# Designing a nanobody against UPF0250 protein CUN60_10795

The starting design was a 113-residue nanobody (VHH) set against a helical face of UPF0250 protein CUN60_10795, from Pseudomonadota. Nothing was tested at the bench, so all structures and effects on binding here are model predictions.

Target sequence: MSENSKMEELLQFPCSFAIKIMGFNHPELIAEVSAIIIKHTEGFNHEKDLQYKLSRAGNYLSITANINATSKAQLDSIYLALNSHPLVKITL

Starting nanobody: DVQLQASGGGSVQAGGSLRLSCVASQNIRSFLLLGWYRQVPGSQRERVALIASRTTIYAGSVEGRFTISRDNAKNSIYLQMNNLKPEDSAVYYCRAEGFGPYWGQGTQVTVSS

Folding the sequences together gives this model.
């Protein structure tokens, strides 16, 4: 069992959940991450609920997306879509 | 500073199709999240579709019937609307997300039964 699977078993839905994403410093990254999250959530406002910062070397963006997670299936769908995107390197 | 002009609305019988166009005054490669919205008088604007560089999003009421696309070379986004229903009647607007409250003029779509 991965650590992510064990944490998902302990979550009581709905809950506030912070998704961490690291991706390439590319002008399209924020919009693509935002679109993926909007597709799987309601009420997500990417201007308010998404924070990001540049890596020290400038090659990557570290993104925190704060969502209202409603189910394990929803979270799984979001992580699958994020991990499938070519601009995304790591999700936590 | 960015102007987006929607067009292509009109009247159509239920079951018909329309293609809406939205032309930007600037290179849309700079606009990261673009969308179509619609409004019936007395209601709030409803998001119909969004497009990033490749990811698309649709309202549940239009999924499978509407297709959003972008053509960066023509500075345009489009909304192909198939199998139109009377409840799709509205003024349709296009917007680049993150640009203030200005909506500009929309294009009227009227679907008769």
């Amino acid at each position: 069992m991965s650590e992510n699977s064990k944490m998902e078993e302990l979550l009581q839905f709905p809950c506030s959940f912070a998704i961490k994403i690291m991706g390439f410093n590319h002008p399209e990254l924020i919009a693509e991450v935002s679109a993926i999250i909007i597709k799987h959530t309601e009420g997500f406002n990417h201007e308010k609920d998404l924070q990001y910062k540049l890596s020290r070397a400038g090659n990557y963006l570290s993104i925190t997306a704060n969502i209202n997670a409603t189910s394990k299936a929803q979270l799984d769908s979001i992580y699958l879509a994020l991990n499938s995107h070519p601009l995304v390197k790591i999700t936590l | 500073d960015v102007q987006l002009q929607a067009s292509g609305g009109g009247s159509v019988q239920a079951g018909g199709s329309l293609r809406l166009s939205c032309v930007a005054s600037q290179n849309i490669r700079s606009f990261l999240l673009l969308g179509w919205y619609r409004q019936v008088p007395g209601s709030q604007r409803e998001r119909v579709a969004l497009i990033a560089s490749r990811t698309t999003i649709y309202a549940g009421s239009v999924e499978g019937r509407f297709t959003i696309s972008r053509d960066n070379a023509k500075n345009s986004i489009y909304l192909q609307m198939n199998n139109l229903k009377p409840e799709d009647s509205a003024v349709y607007y296009c917007r680049a997300e993150g640009f203030g409250p200005y909506w500009g003029q929309g294009t009227q779509v009227t679907v008769s039964s």

Residues are numbered sequentially along each chain, without an antibody numbering scheme.

The binder's CDR2 made most of the initial contacts. Its A52, S53, R54 and T55 gathered around the target's E32, while L50 and I57 lay against the target's I38. On either side, binder L32 in CDR1 touched target P27, and binder G98 in CDR3 made a backbone hydrogen bond to target E47. Each variant was built from the current lead, initially this design, and compared with it.

## CDR2 and its neighbors along the target helix

The first variant combined L to H at position 33 with A to F at position 52. The leucine had only grazed the target's A31, A35, I38 and H46, and the alanine had rested against target A31 and E32. The variant scored below the current lead, and the model could not place it with confidence. A polar ring may have suited the largely nonpolar patch poorly, or the phenyl ring may have lacked room, but the two effects could not be separated.

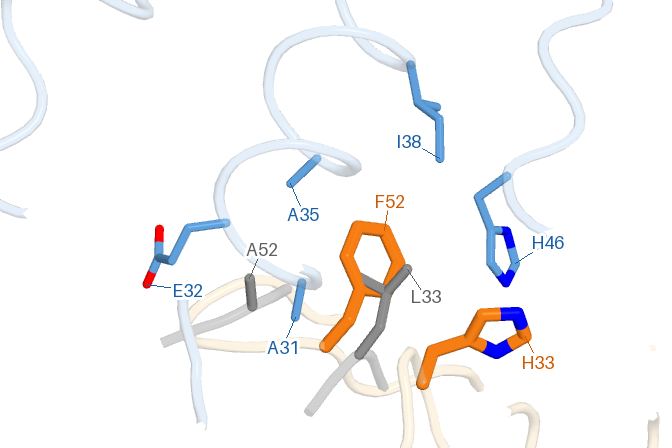
L to H at position 33 and A to F at position 52 near target A31, E32, A35, I38 and H46, with old side chains gray, new ones orange and target residues blue. These views use one predicted model apiece and draw its polar contacts as dashes; the text goes by what most predictions agree on, which may be fewer bonds.

S to A at position 53 removed a hydroxyl from a residue that had hydrogen-bonded to the target's E28 and E32. Predicted affinity was about the same, and the lead stayed. The alanine still lay against E28 and kept the backbone hydrogen bond to E32, while binder S30 gained a hydrogen bond to target E28 and binder F31 met target P27. The hydroxyl therefore seemed dispensable, perhaps because other contacts compensated.

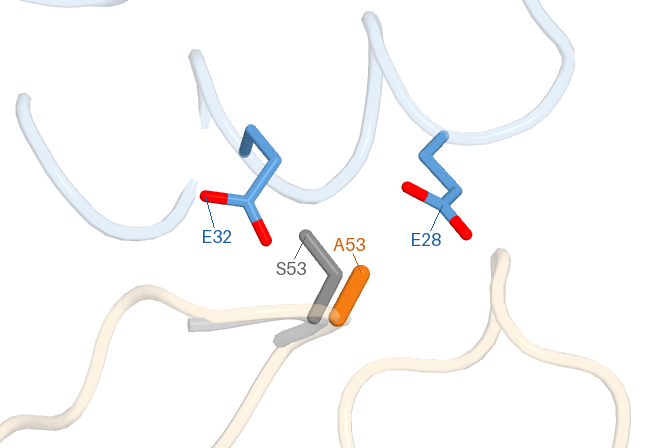
S to A at position 53, beside target E28 and E32.

Another variant paired S to R at position 53 with G to L at position 98. The serine had bonded to the target's two glutamates, E28 and E32, and the glycine's backbone to target E47. This was a poorer predicted binder, with no reliable pose. Arginine can pair with glutamate only if the geometry allows, and replacing glycine restricts a loop's backbone, so either edit could have been responsible.

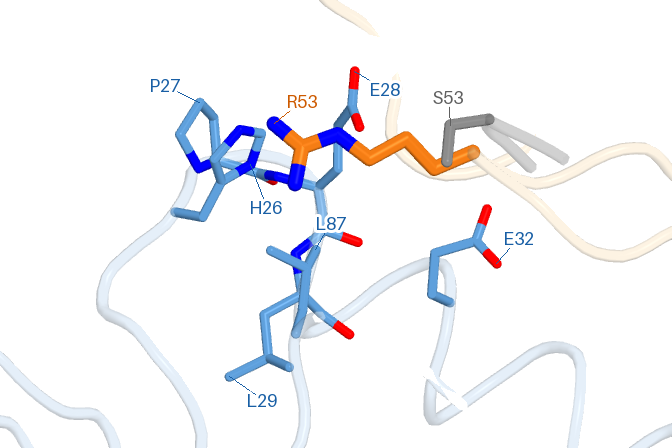
S to R at position 53, laid onto the earlier design's pose near target P27, E28, L29 and E32.

T to W at position 55 replaced a residue that had hydrogen-bonded to target E32 and leaned on target A35. The variant ranked lower, and its placement was uncertain. Tryptophan lacks the threonine hydroxyl and is much larger, which probably suited this close approach to the helix poorly.

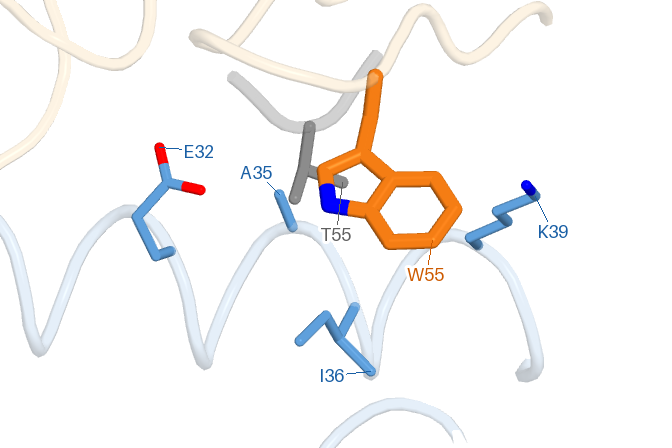
T to W at position 55, with target E32, A35, I36 and K39.

L to V at position 33 shortened the side chain that had brushed the target's A31, A35, I38 and H46. Predicted affinity fell, and no dependable pose emerged. Since leucine scarcely reached this patch, valine may have been too short to use it.

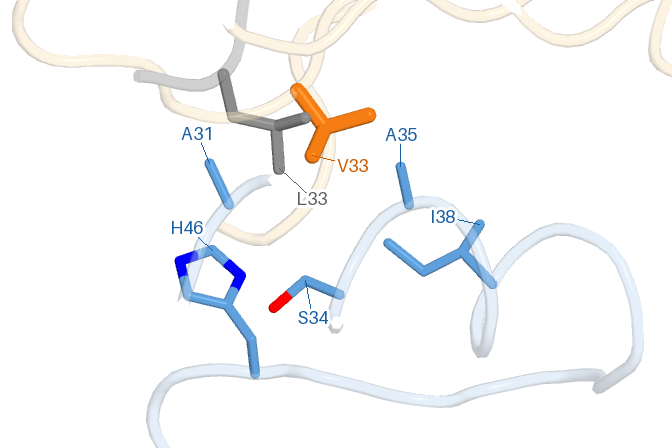
L to V at position 33, facing target A31, S34, A35, I38 and H46.

S to R at position 53 was also tried with I to R at position 57. The serine had bonded to target E28 and E32, and the isoleucine had covered target A35, I38 and K39. The pair scored below the current lead and gave no convincing pose. A positive charge beside target K39 may have been unfavorable, though the other arginine could also explain the result.

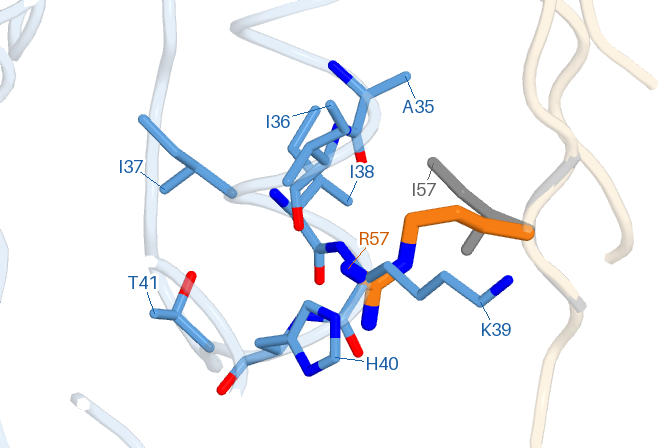
I to R at position 57, laid onto the earlier design's pose near target A35, I38 and K39.

## CDR1 and the target surface around A31 and I38

L to M at position 32 changed the CDR1 residue that had touched target P27. The variant ranked higher and became the current lead. The methionine itself made no lasting contact with the target, but binder S30 now lay against target E28 and hydrogen-bonded to it, and binder F31 met target P27. The flexible, unbranched side chain may have let the loop settle differently. Similar contacts had appeared with alanine at position 53 without a benefit, however, so they did not fully explain the gain.

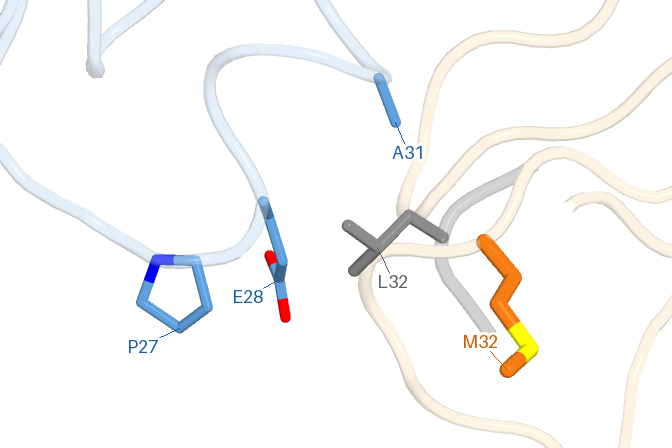
L to M at position 32, near target P27, E28 and A31.

I to Q at position 57 put a polar side chain where isoleucine had rested on target A35, I38 and K39. It scored level with the current lead and was not kept. Glutamine retained I38 and K39 but lost A35. Elsewhere, binder T55 gained target I36 and binder L33 lost target A31. The glutamine's methylene groups could apparently supply enough of the packing.

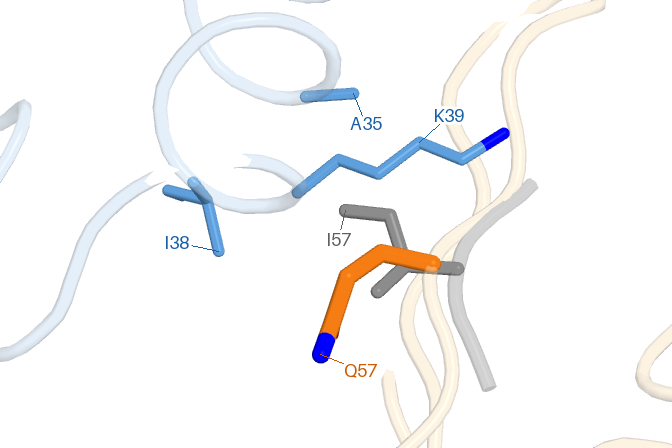
I to Q at position 57, against target A35, I38 and K39.

The next variant joined L to F at position 33 with S to A at position 53. In the current lead, the leucine had touched target A31 and H46, and the serine had bonded to target E28 and E32. This was a better predicted binder, and both edits were carried forward. The phenylalanine spanned the target's A31, S34, A35, I38 and H46, while the alanine lay against E28 and E32 and kept its backbone bond. Binder M32 now reached target I30, A31 and H46, and the contacts of binder S30 and F31 disappeared. Because the alanine edit alone had been neutral in the starting design, fuller coverage by the ring was the likelier cause, although it was never tested alone.

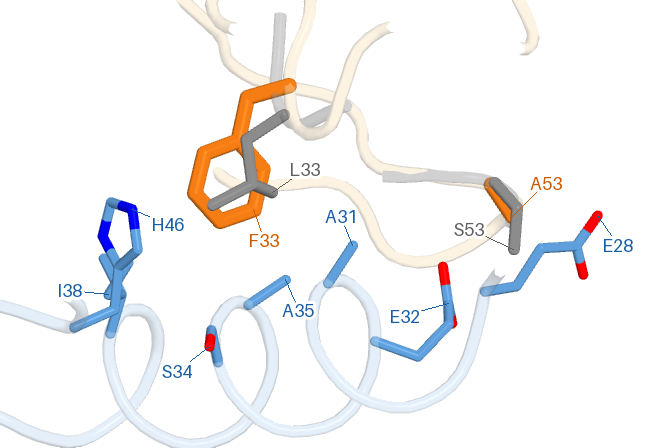
L to F at position 33 and S to A at position 53, with target E28, A31, E32, S34, A35, I38 and H46.

F to N at position 33 came with E to P at position 97. The ring had covered the patch from target A31 to H46, and the CDR3 glutamate had hydrogen-bonded to target H46 while sitting near the like-charged target E47. Predicted affinity was far lower, and the model found no pose it could trust. A small polar amide probably could not replace the ring's packing, and proline may also have distorted CDR3.

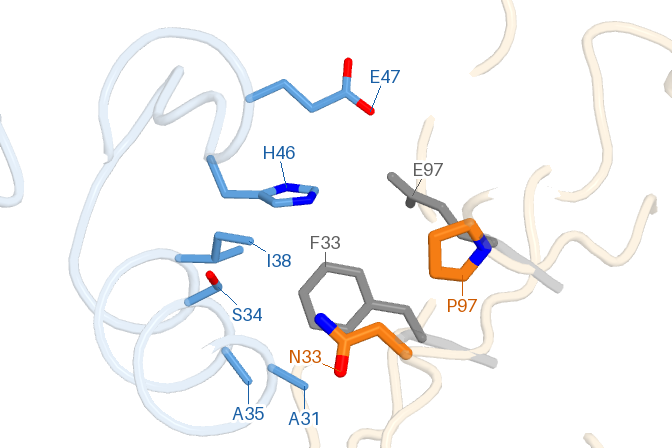
F to N at position 33 and E to P at position 97, near target A31, S34, A35, I38, H46 and E47.

A to V at position 52 added two methyl groups to a side chain that had sat against target A31. The variant ranked far lower and could not be placed reliably. This single edit suggested very little room against the helix, consistent with the earlier variant that carried phenylalanine here.

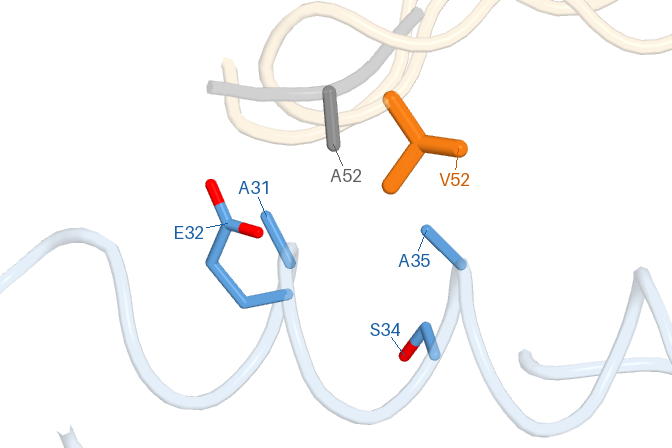
A to V at position 52, beside target A31, E32, S34 and A35.

S to R at position 30 altered a CDR1 residue that had no persistent target contact in the current lead. Predicted affinity was essentially unchanged, and the lead stayed. The arginine found no stable partner either, so its charge probably had little to act on.

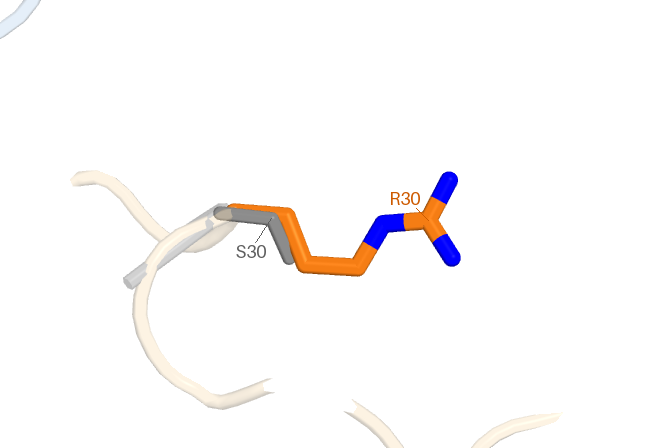
S to R at position 30, with no target residue close enough to be drawn.

## Ring-sized side chains around the target's E32 and A35

A to F at position 53 was combined with P to S at position 101. The alanine had touched target E28 and E32, with a backbone bond to E32, while the CDR3 proline had made no regular contact. The variant scored above the current lead and replaced it, with both edits retained. The ring lay on target E28 and A31 and the backbone bond survived, while the serine stayed clear of the target. Binder E97 lost both its hydrogen bond to target H46 and its closeness to target E47. Added packing, relief of charge repulsion through a shift in CDR3, or both could account for the gain.

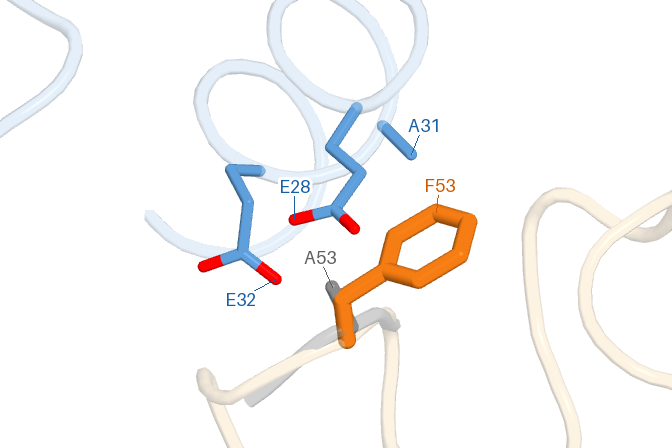
A to F at position 53, with target E28, A31 and E32.

T to F at position 55 replaced a threonine that had made side-chain and backbone hydrogen bonds to target E32 and touched target A35 and I36. It was a much poorer predicted binder. The ring contacted the target's E32, A35, I36 and K39, but both bonds were gone. Binder R54 gained a salt bridge to target E32 and binder F53 gained contacts, whereas binder M32 lost target A31 and H46 and binder F33 lost target A35. As with tryptophan, bulk and the missing hydroxyl probably cost more than the new contacts returned.

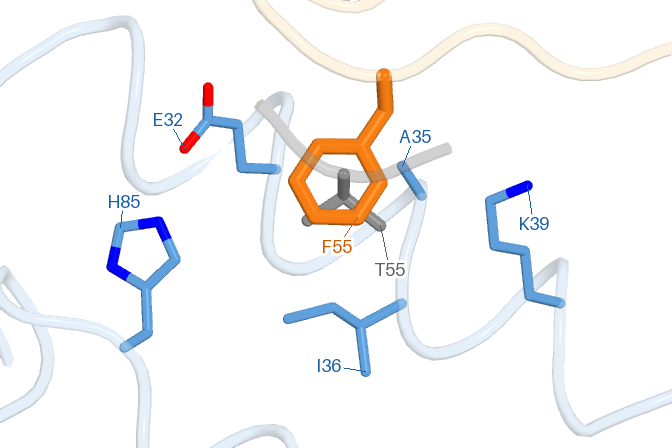
T to F at position 55, near target E32, A35, I36, K39 and H85.

F to Y at position 33 was paired with I to F at position 57. The old phenylalanine had covered target A31, S34, A35, I38 and H46, and the isoleucine target A35, I38 and K39. The variant scored far below the current lead. Tyrosine made a hydrogen bond to H46 but lost A31 and A35, and the new phenylalanine touched only K39. Binder A52 also lost target E32, and binder T56 its backbone bond to target K39. The larger residues may have eased the binder off the helix, though neither could be blamed alone.

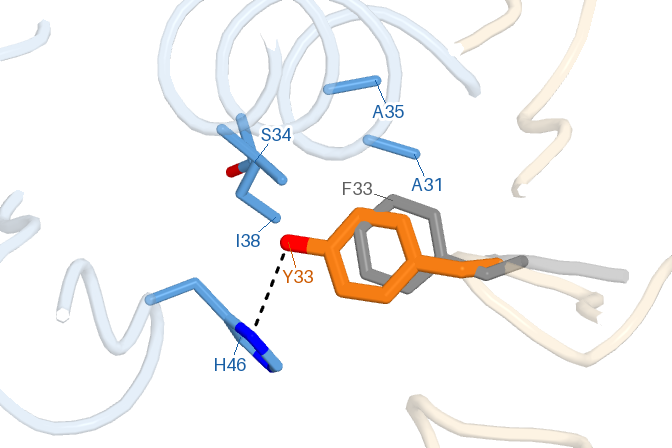
F to Y at position 33, facing target A31, S34, A35, I38 and H46.

F to L at position 33 came with R to K at position 54. The ring had filled the same patch, and the arginine had rested on target E32, H85 and P86, with a backbone bond to E32. Predicted affinity was lower. Leucine only skimmed the target's A35 and I38, and lysine kept just the backbone bond. Both edits gave up packing, so both may have contributed.

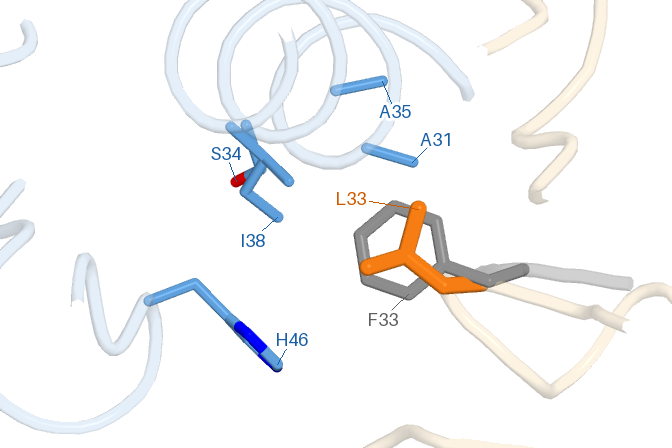
F to L at position 33, with target A31, S34, A35, I38 and H46.

## The overall best design and what the target wants

The best design carried L to M at position 32, L to F at position 33, S to F at position 53 (by way of alanine) and P to S at position 101. It ranked far higher than the start, and its predicted interface was confident, including a salt bridge from binder R29 to target E28.

Final nanobody: DVQLQASGGGSVQAGGSLRLSCVASQNIRSFMFLGWYRQVPGSQRERVALIAFRTTIYAGSVEGRFTISRDNAKNSIYLQMNNLKPEDSAVYYCRAEGFGSYWGQGTQVTVSS

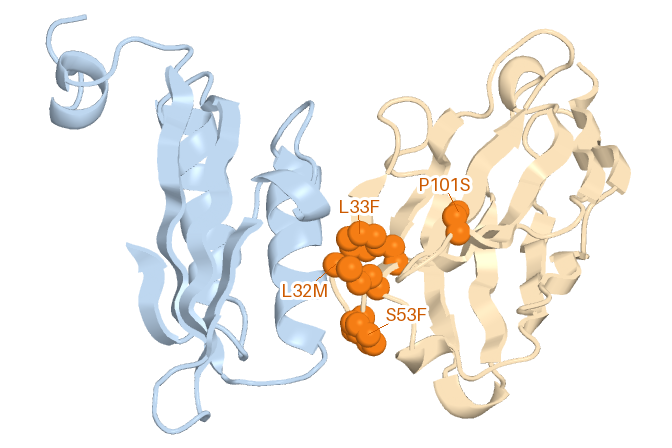
The whole final complex, with the target pale blue, the binder pale orange and side chains that differ from the start as orange spheres.

The predictions favored a binder that covered the target helix with nonpolar side chains while keeping its hydrogen bonds to target E32. In CDR1, that meant methionine at position 32 and phenylalanine at 33, together spanning the target's I30, A31, S34, A35, I38 and H46. Variants with smaller or more polar residues at 33 all ranked lower, though most carried a second edit.

In CDR2, the predictions favored a small alanine at position 52 and threonine at 55, with backbone bonds from 53, 54 and 55 to target E32. Position 53 needed no hydroxyl and had room for phenylalanine. Arginine at 54 reached target H85 and P86, and isoleucine or glutamine at 57 covered target I38 and K39. The clearest things to avoid were extra bulk at 52 and aromatic rings at 55. Arginine at 53 or 57 appeared only in poorer paired variants, and a new salt bridge or hydrogen bond did not rescue designs that lost packing elsewhere.